# Design review: a two-helix minibinder against an AbiV family protein

The target is an AbiV family abortive infection protein from Micrococcales, possibly one domain of a longer chain. Abortive infection systems help bacteria resist phages.

Target sequence: MAQGSEFSSQQWLNGLLPEITSARRVLASADRLLRQDGTLERDIDAVLATYSIGVERLMKLALGTAAVSRGEGWPRNMGSTRQGWGHALDEMDERLRKTIREAVMVGGWDHQKLLDSWVCTLDNDPVWAATIKALRNYADAGRYHHLDQIRGGDVHSRSSWEMWEEVERAAIDGDAALTDHYLRTQNGAEFAPFEKALRHTVADAIKRWIAIVCLFGFHGVLGEDWKVMGADALPEDAIPVRALPGCDSR

Starting binder, 94 residues: MEEELIELFKFFLNSLLESAEKIMKRFKNVKKVDELIELAEKVFKRQLRIIAELFVDQLDSEEEKKNIEKEVEERIKELEEFVKELKKEEKEKK

Co-folded model of the target and the binder:
């Protein structure tokens, strides 16, 4: 049997499972932070830090298990922060989307139309696109933005809040009800309810991304090991598995 | 719509159980293999229940919610039988 390109029972039980469990718990904590009431701007660094840790772990596990399933072995540069891909979350996201798209394009999967709609969603979600940029900025230099201001001169990074405002803009622009709510705040009312709806809309978009990446696992698109690892990472109260808007009609 | 969700639920449930059994068969005869099988069994039971939770809140019919919960428990029993047979095979190893 070809056992050399597979995880040993020890690697699976003592490596993969603890890591995916940790990712799920970190992402659940980030979701709670984002949804809680209060002044988000004060907490945005904590939200971005917590999401970046969980997203990085999830993506590395998905990419790594997929690579092993293809007989390529665990990627050599995916290890610790120093030895791995670092914090290039936007590049990892592009790799993951490419890996998924190429696997789905082979065709012949159970529920192929659903998989096609999920690929469409991953490629066309403007809230996630803005989010992954904010997470990359935080991981590189954005968390030090105010220290760079103290040094004077040119600032080489955007603040976490500046990047988050782009996430919020994407969420507002993509949701007619939220757009209408936003416009009503310009007339002097309903700011607190709007801010809550906005935070929940962004949190729901991130949860949808997580759920889709996990749910590809049940079809075997990312290999047999991800089939069960993704199930363990699936968020509680995941967004419904029905076709997503704008991608279903294709 | 509920019919499509139920079909997808059954697909996910069967797919996960199938993979769990394949992965557990990969456990070689190593030190404490029975403990590893028991740990894996606990993990896979949790995963089967997570699938039920994914779908139950999206259904309107209370009868269908109960059917989902019943189906998951039946598949858990299937997993338990698989584990018993796997342990028996490991004790009879050469």
């Amino acid at each position: 049997m070809a056992q050399g390109s597979e995880f040993s029972s020890q690697q699976w039980l003592n490596g993969l499972l603890p890591e995916i469990t940790s990712a799920r718990r970190v992402l659940a904590s980030a979701d709670r932070l984002l949804r809680q009431d209060g002044t988000l701007e004060r907490d945005i660094d904590a939200v971005l830090a917590t999401y970046s840790i969980g997203v990085e772990r999830l993506m590395k596990l998905a990419l790594g298990t997929a690579a092993v399933s293809r007989g390529e072995g665990w990627p050599r540069n995916m290890g610790s922060t120093r030895q791995g891909w670092g914090h290039a979350l936007d590049e990892m996201d592009e790799r993951l989307r490419k890996t998924i798209r190429e696997a789905v394009m082979v065709g012949g999967w159970d529920h192929q139309k659903l998989l096609d709609s999920w690929v469409c969603t991953l490629d066309n979600d403007p809230v996630w696109a803005a989010t992954i940029k904010a997470l990359r900025n935080y991981a590189d230099a954005g968390r030090y933005h105010h220290l760079d201001q103290i040094r004077g001169g040119d600032v080489h990074s955007r603040s976490s809040w500046e990047m988050w405002e782009e996430v919020e803009r994407a969420a507002i622009d993509g949701d007619a009800a939220l757009t209408d709510h936003y416009l009503r705040t310009q007339n002097g009312a309903e700011f607190a309810p709007f801010e809550k709806a906005l935070r929940h809309t962004v949190a729901d978009a991130i949860k949808r991304w997580i759920a889709i990446v996990c749910l590809f696992g049940f079809h075997g698109v990312l290999g047999e090991d991800w089939k069960v690892m993704g199930a363990d990472a699936l968020p509680e109260d995941a967004i419904p598995v029905r076709a997503l808007p704008g991608c279903d009609s294709r | 719509m509920e019919e499509e969700l139920i079909e997808l639920f059954k697909f996910f449930l069967n797919s996960l159980l199938e993979s769990a059994e394949k992965i557990m068969k990969r456990f070689k005869n190593v030190k404490k293999v029975d403990e590893l099988i028991e740990l894996a069994e606990k993990v896979f039971k949790r995963q089967l229940r997570i699938i039920a939770e994914l779908f139950v809140d999206q259904l309107d019919s209370e009868e269908e919610k109960k059917n989902i919960e019943k189906e998951v428990e039946e598949r858990i029993k299937e997993l338990e039988e698989f584990v018993k047979e796997l342990k028996k095979e490991e004790k009879e190893k050469k």

Every structure and every outcome below was computed; nothing has been tested at the bench, so the rankings speak only to how good each interface was predicted to be.

The site on the target was built mostly from helices. Its greasy parts included the target's Trp12, Leu13, Leu17, Leu215, Phe218, Val228 and Ala231, with Leu234 and Val241 further along. Charged and polar groups were mixed in: Asp110, His111, His219, Glu224, Asp225, Lys227, Asp232 and Arg24.

The binder met this surface with two helices. In the starting model, helix 1 placed Leu8, Phe11, Phe12, Ser15, Leu16, Ser19, Ile23 and Arg26 on the target, and helix 2 contributed Leu36, Leu39, Val43, Phe44, Arg46, Gln47, Ile50, Ile51, Leu54 and Phe55. Each mutant below was built on the current lead, meaning the best design up to that point.

## 1. Phe11Gln

The Phe11Gln mutant scored far below the current lead, which was the starting design, and the swap was dropped. Phe11, on helix 1, had lain against the target's Asp110, His111, Phe218 and His219. With Gln11 the model no longer gave a trustworthy placement on the site, so there were no new contacts to read. A likely reason is that glutamine is polar and lacks the aromatic ring that had sat among the target's own rings.

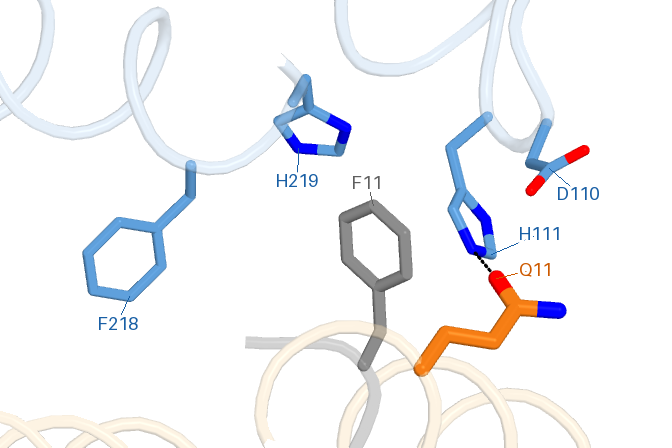
Close-up of Phe11Gln with the target's Asp110, His111, Phe218 and His219; the old side chain is gray, the new one orange and the target's residues blue. Here and below, any dashes link polar atoms that lie close in one sampled model; a bond that most other predictions lack is treated as absent in the text.

## 2. Leu16Asp + Val43Thr

This double mutant was a far poorer predicted binder, and the lead stood. Leu16, in the middle of helix 1, had rested on the target's Val228 and Ala231; Val43, on helix 2, had touched Leu17. Both swaps put polar groups against nonpolar neighbors, and the binder could no longer be placed with confidence. The acid at 16 looks the harsher change, but the pair was tried together and the blame cannot be divided.

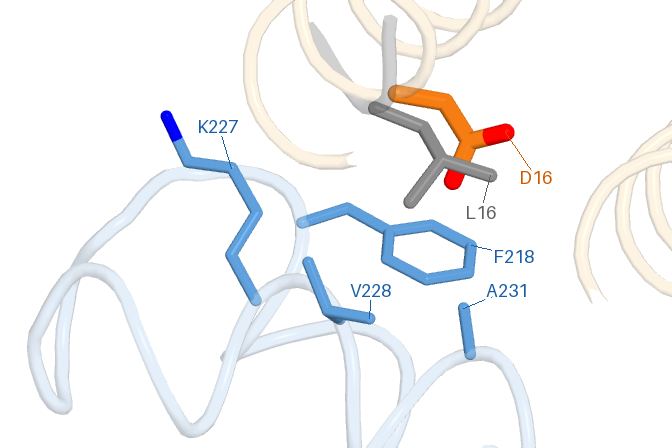
Close-up of Leu16Asp with the target's Phe218, Lys227, Val228 and Ala231.

## 3. Arg26Ala + Phe27Ile

Scoring far below the lead, this pair was also set aside. Arg26, near the end of helix 1, had formed a salt bridge with the target's Asp225 and packed on Glu6. Phe27, in the loop that follows, had covered Ser9 and Leu13. Alanine has no charge to offer those acids, and isoleucine has no aromatic ring. Either loss could have contributed to a model without a dependable pose, and the trial does not separate them.

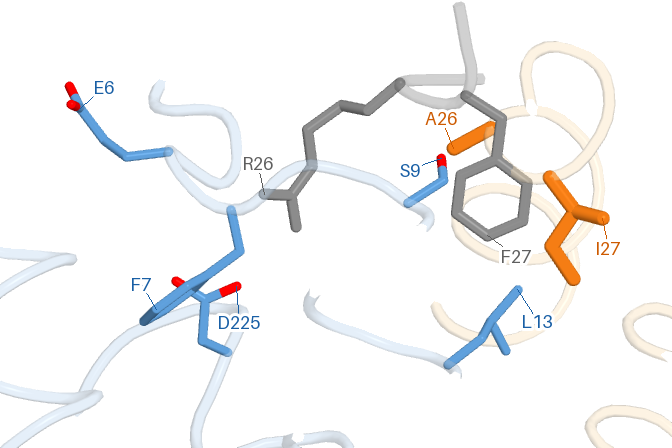
Close-up of Arg26Ala and Phe27Ile with the target's Glu6, Phe7, Ser9, Leu13 and Asp225.

## 4. Leu8Ile

The Leu8Ile mutant came out level with the current lead and was not carried forward. Leu8, early in helix 1, had packed on the target's His111, Leu114 and Val241. Ile8 kept the first two, while the binder's Gln58 picked up Val241. Leucine and isoleucine are equally greasy and similar in size, which probably explains the even result.

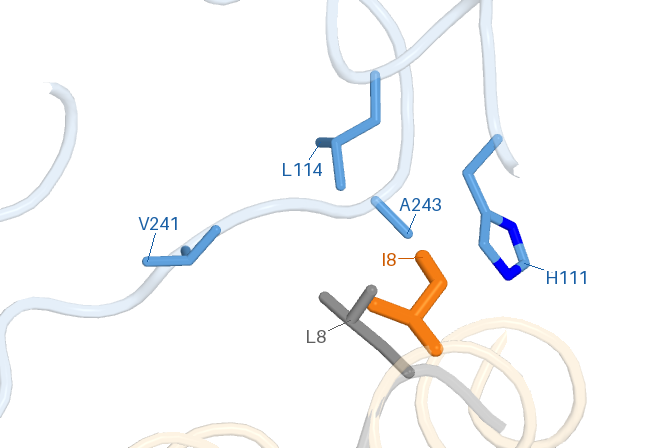
Close-up of Leu8Ile with the target's His111, Leu114, Val241 and Ala243.

## 5. Leu16Tyr

Leu16Tyr was a better predicted binder than the starting design and became the current lead. Where Leu16 had touched the target's Val228 and Ala231, Tyr16 packed on Phe218, Lys227 and Val228, and its side chain hydrogen-bonded to the backbone of Val228. Tyrosine probably suited this spot because it pairs a broad aromatic face with a polar hydroxyl, and the surface here is part greasy, part polar. Elsewhere, the binder's Lys28 gained a backbone hydrogen bond to Ser9, while Ser15 lost its bond to the backbone of Phe218.

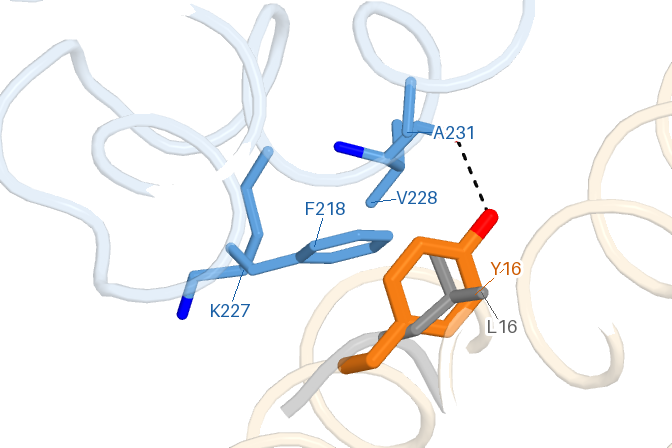
Close-up of Leu16Tyr with the target's Phe218, Lys227, Val228 and Ala231.

## 6. Glu53Asn

Built on the Tyr16 lead, the Glu53Asn mutant scored below it and was dropped. Glu53, on helix 2, had only grazed the target's Glu236 and Ala238, and Asn53 made no steady contact at all. The larger differences lay on helix 1: Tyr16 lost Lys227 and its hydrogen bond to Val228, and Ser19 lost its bond to Lys227, although Phe11 and Ser15 gained contacts with Phe218. Why a swap at the rim should go with those changes is not clear from the contacts.

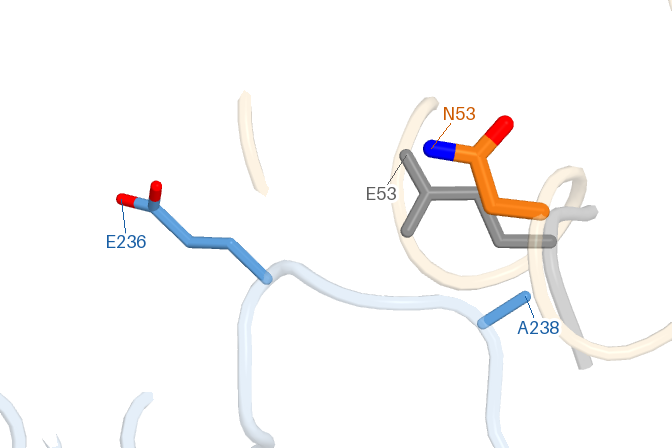
Close-up of Glu53Asn with the target's Glu236 and Ala238.

## 7. Val43Lys

This mutant was a poorer predicted binder than the Tyr16 lead, which remained in place. Val43 had packed on the target's Leu17 and Asp232. Lys43 still reached Leu17 and formed a salt bridge with Asp232, but it also brought its positive charge close to the target's Arg24. That repulsion may have offset the new attraction. Tyr16 and Ser19 lost the same polar contacts as in the previous mutant.

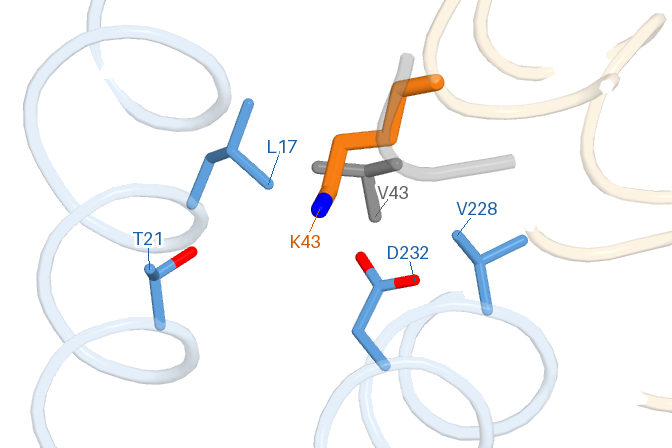
Close-up of Val43Lys with the target's Leu17, Thr21, Val228 and Asp232.

## 8. Leu54Ile

Leu54Ile scored far below the current lead and was rejected. Leu54, toward the far end of the helix 2 interface, had packed on the target's Phe218; Ile54 met Leu234 instead. Tyr16 lost its hydrogen bond to Val228, and Lys28 lost its backbone bond to Ser9. The two side chains are equally nonpolar, so their different branching may matter here, but the contacts do not fully account for so large a drop.

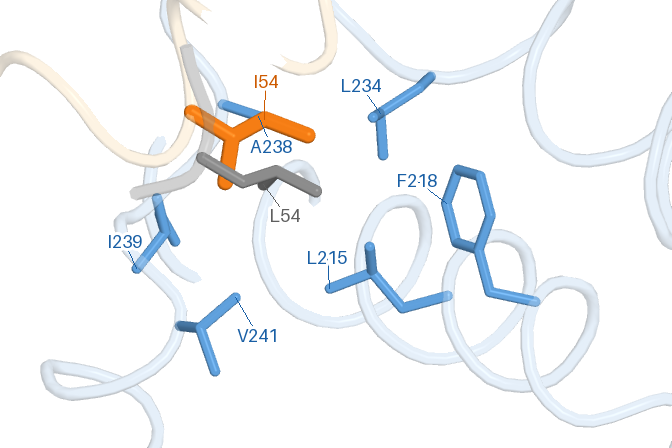
Close-up of Leu54Ile with the target's Leu215, Phe218, Leu234, Ala238, Ile239 and Val241.

## 9. Leu8Ile + Phe12Tyr

This double mutant scored above the Tyr16 lead and replaced it, so Ile8 and Tyr12 were both carried forward. Ile8 kept His111 but gave up Leu114. Phe12, on helix 1, had packed on the target's Leu215, Phe218 and His219; Tyr12 held on to the last two and added a hydrogen bond to His219. That bond, available to tyrosine but not phenylalanine, is a plausible source of the gain. Leu8Ile alone had been neutral on the earlier lead, which points the same way without proving it.

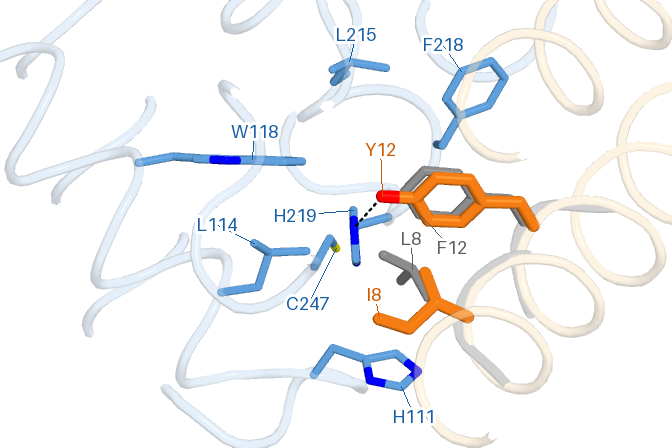
Close-up of Leu8Ile and Phe12Tyr with the target's His111, Leu114, Trp118, Leu215, Phe218, His219 and Cys247.

## 10. Tyr16Met

Tyr16Met was a poorer predicted binder, and Tyr16 stayed in the lead. Met16 still touched the target's Val228 but lost Phe218, Lys227 and the hydrogen bond to the backbone of Val228. Methionine is greasy enough for the site but has no hydroxyl to make that bond, which probably counted against it. The binder's Leu54 also came away from Phe218.

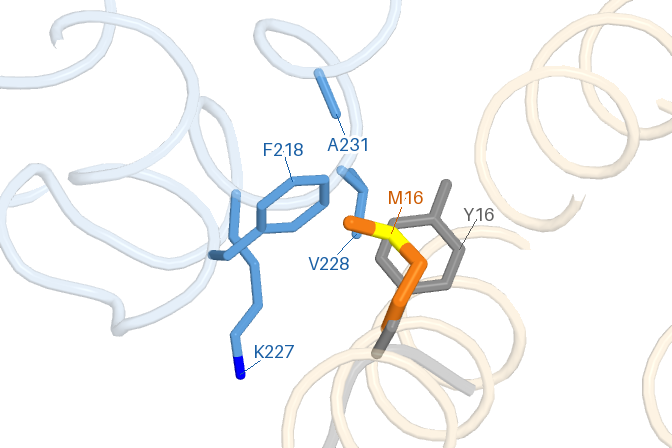
Close-up of Tyr16Met with the target's Phe218, Lys227, Val228 and Ala231.

## 11. Val30Ile + Arg46Ile

This pair scored far below the current lead and went no further. Val30, in the loop between the helices, had packed on the target's Ser9 and Gln10; Ile30 hardly met Ser9. Arg46, on helix 2, had formed a salt bridge with Asp232 and hydrogen bonds to the backbone of Asp232 and Leu234, despite sitting near the like-charged Arg24. Ile46 held nothing steadily, and the whole binder shifted. Losing the arginine's charge is the likelier cause, though the swaps were not tested apart.

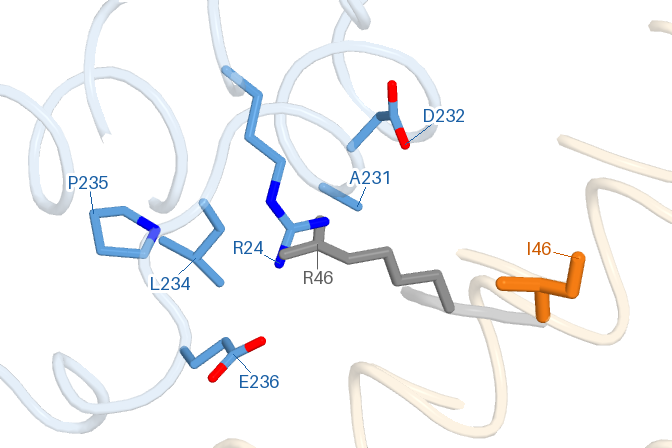
Close-up of Arg46Ile with the target's Arg24, Ala231, Asp232, Leu234, Pro235 and Glu236.

## 12. Glu53Pro

The Glu53Pro mutant scored below the lead and was discarded. Glu53 had only brushed the target's Ala238, and Pro53 made no lasting contact. Little was therefore lost directly, though Leu54 next door let go of Phe218. Proline fits poorly inside a helix, so a disturbed helix 2 is a reasonable suspicion.

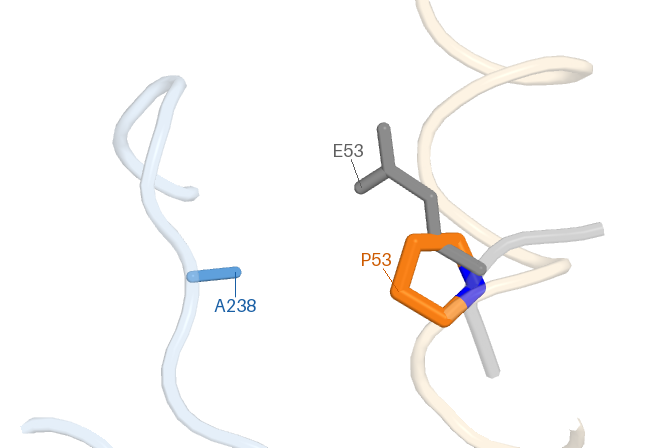
Close-up of Glu53Pro with the target's Ala238.

## 13. Phe11Lys

Phe11Lys gave a poorer predicted binder than the current lead, so Phe11 was kept. In that lead, Phe11 packed on the target's Asp110, His111 and His219. Lys11 gained a salt bridge with Asp110 but dropped both histidines. The new charge pair apparently did not make up for the lost aromatic packing.

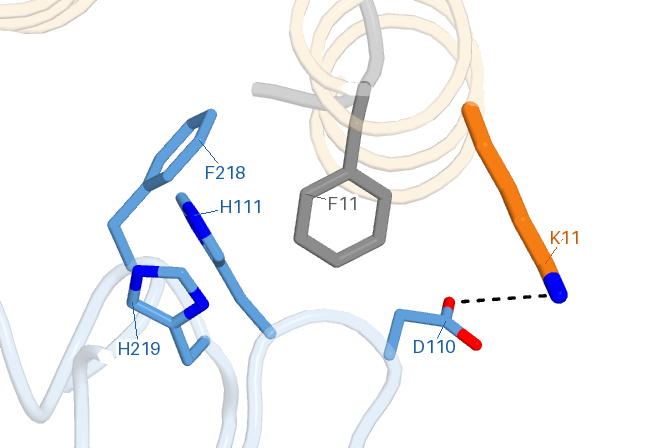
Close-up of Phe11Lys with the target's Asp110, His111, Phe218 and His219.

## 14. Ile50Phe

Scoring below the lead, Ile50Phe was not adopted. Ile50, on helix 2, had packed on the target's Leu234, and Phe50 covered both Leu234 and Glu236. Locally that was more contact, yet Tyr16 lost its bond to Val228, Ser19 its bond to Lys227, and Lys28 its backbone bond to Ser9. The larger ring may have been too bulky to fit without disturbing the rest.

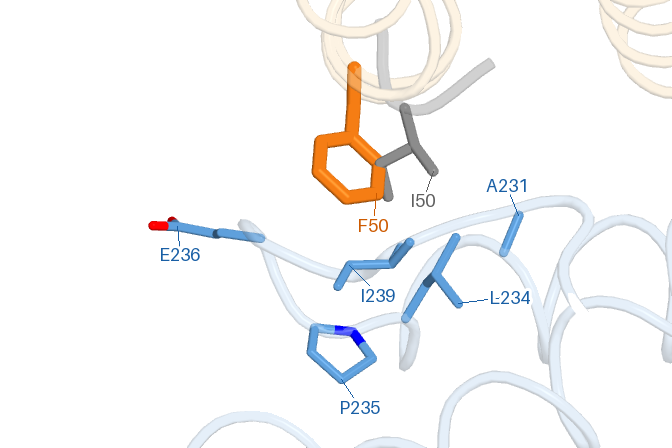
Close-up of Ile50Phe with the target's Ala231, Leu234, Pro235, Glu236 and Ile239.

## 15. Gln47Val

Gln47Val was a better predicted binder and became the current lead. Gln47, facing the target from helix 2, had hydrogen-bonded to the backbone of Val228 and Ala231 and packed on Met229, Ala231 and Asp232. Val47 gave up those bonds and Met229, kept Ala231 and Asp232, and added Phe218. A nonpolar side chain probably suits this largely greasy patch better. On helix 1, Ser19 and Lys22 also came to pack on Glu224, and Ala20 on Val228.

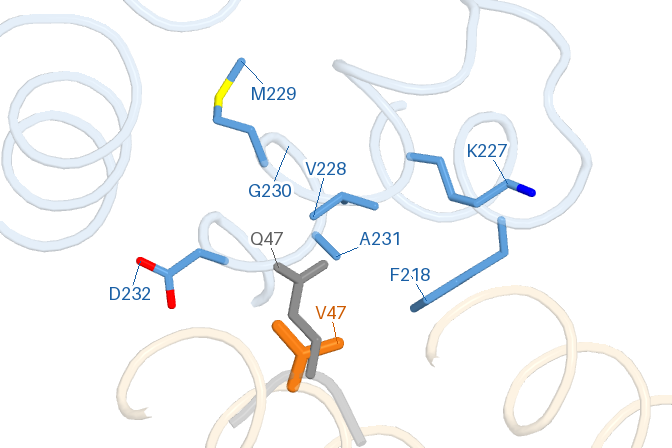
Close-up of Gln47Val with the target's Phe218, Lys227, Val228, Met229, Gly230, Ala231 and Asp232.

## 16. Ser19Ala + Val43Lys

This double mutant scored below the Val47 lead, which was retained. Ser19 had hydrogen-bonded to the target's Glu224 and Lys227; Ala19 could only pack on Lys227. Lys43 again bridged to Asp232, and bonded to Thr21 as well, but again sat close to Arg24. The lost polar contacts and the renewed repulsion may both have weighed on the result, in unknown shares.

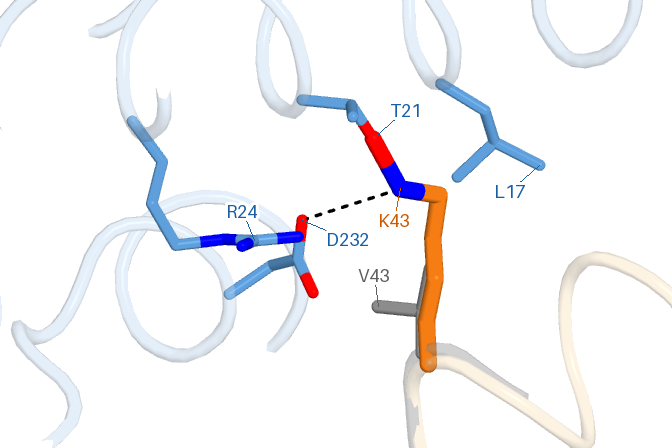
Close-up of Val43Lys with the target's Leu17, Thr21, Arg24 and Asp232.

## 17. Ser15Val

Ser15Val was a poorer predicted binder, leaving the Val47 lead in place. Ser15, on helix 1, had hydrogen-bonded to the target's Lys227, whereas Val15 merely packed against it. Valine's side chain cannot hydrogen-bond, a likely handicap beside a charged lysine. Ser19 also lost its contacts with Glu224, and Tyr16 its bond to Val228.

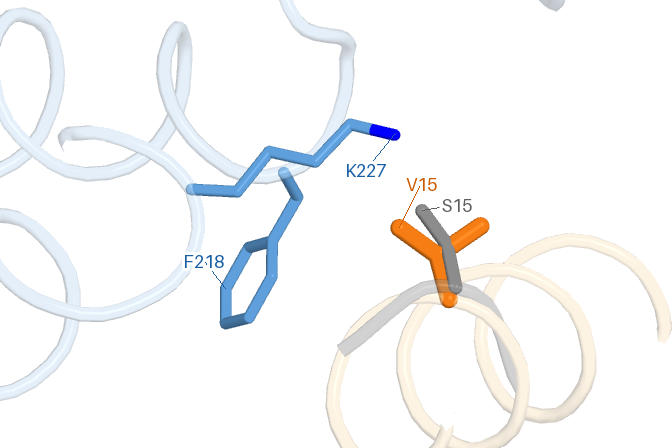
Close-up of Ser15Val with the target's Phe218 and Lys227.

## The final design

The best design overall was the mutant from trial 15, carrying Leu8Ile + Phe12Tyr + Leu16Tyr + Gln47Val. It scored far above the starting design, with a confidently predicted interface.

Final binder: MEEELIEIFKFYLNSYLESAEKIMKRFKNVKKVDELIELAEKVFKRVLRIIAELFVDQLDSEEEKKNIEKEVEERIKELEEFVKELKKEEKEKK

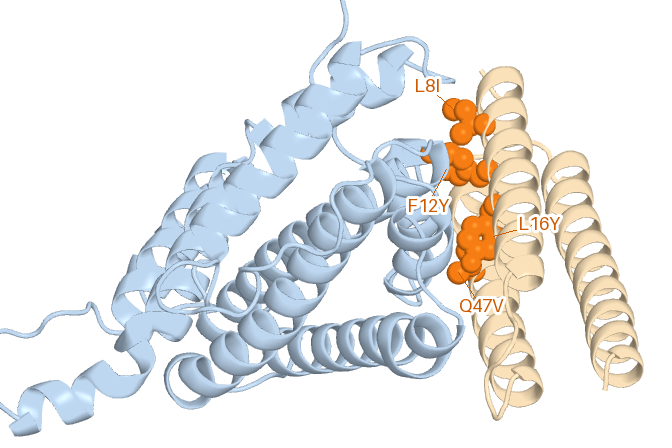
The whole final complex, with the target pale blue, the binder pale orange and the side chains that differ from the start shown as orange spheres.

## What this target wants from a binder

The predictions favor a helix 1 that is aromatic but able to hydrogen-bond. Position 11 wants a phenylalanine against Asp110 and the two histidines; neither glutamine nor lysine replaced it. Position 16 wants tyrosine, which outscored both leucine and methionine. Tyrosine at 12 looks favorable beside His219, though it arrived together with Ile8. Position 15 favors a small polar serine near Lys227, and serine at 19 probably helps in the same way, but its replacement was tested only alongside another swap.

On helix 2, the predictions favor nonpolar side chains of the right shape: valine at 47, leucine at 54 and isoleucine at 50. Valine is also preferred at 43, where lysine met Arg24 as well as Asp232. Arginine at 46 seems worth keeping for Asp232, as does the Arg26 and Phe27 pair near the target's Glu6 and Trp12, although those positions were never tested singly.

What to avoid, on this evidence, is trading aromatic packing for a lone charge, adding positive charge near Arg24, or putting proline into helix 2. Position 53 is a caution too: it scarcely touches the target, yet both replacements scored lower, for reasons the contacts do not settle.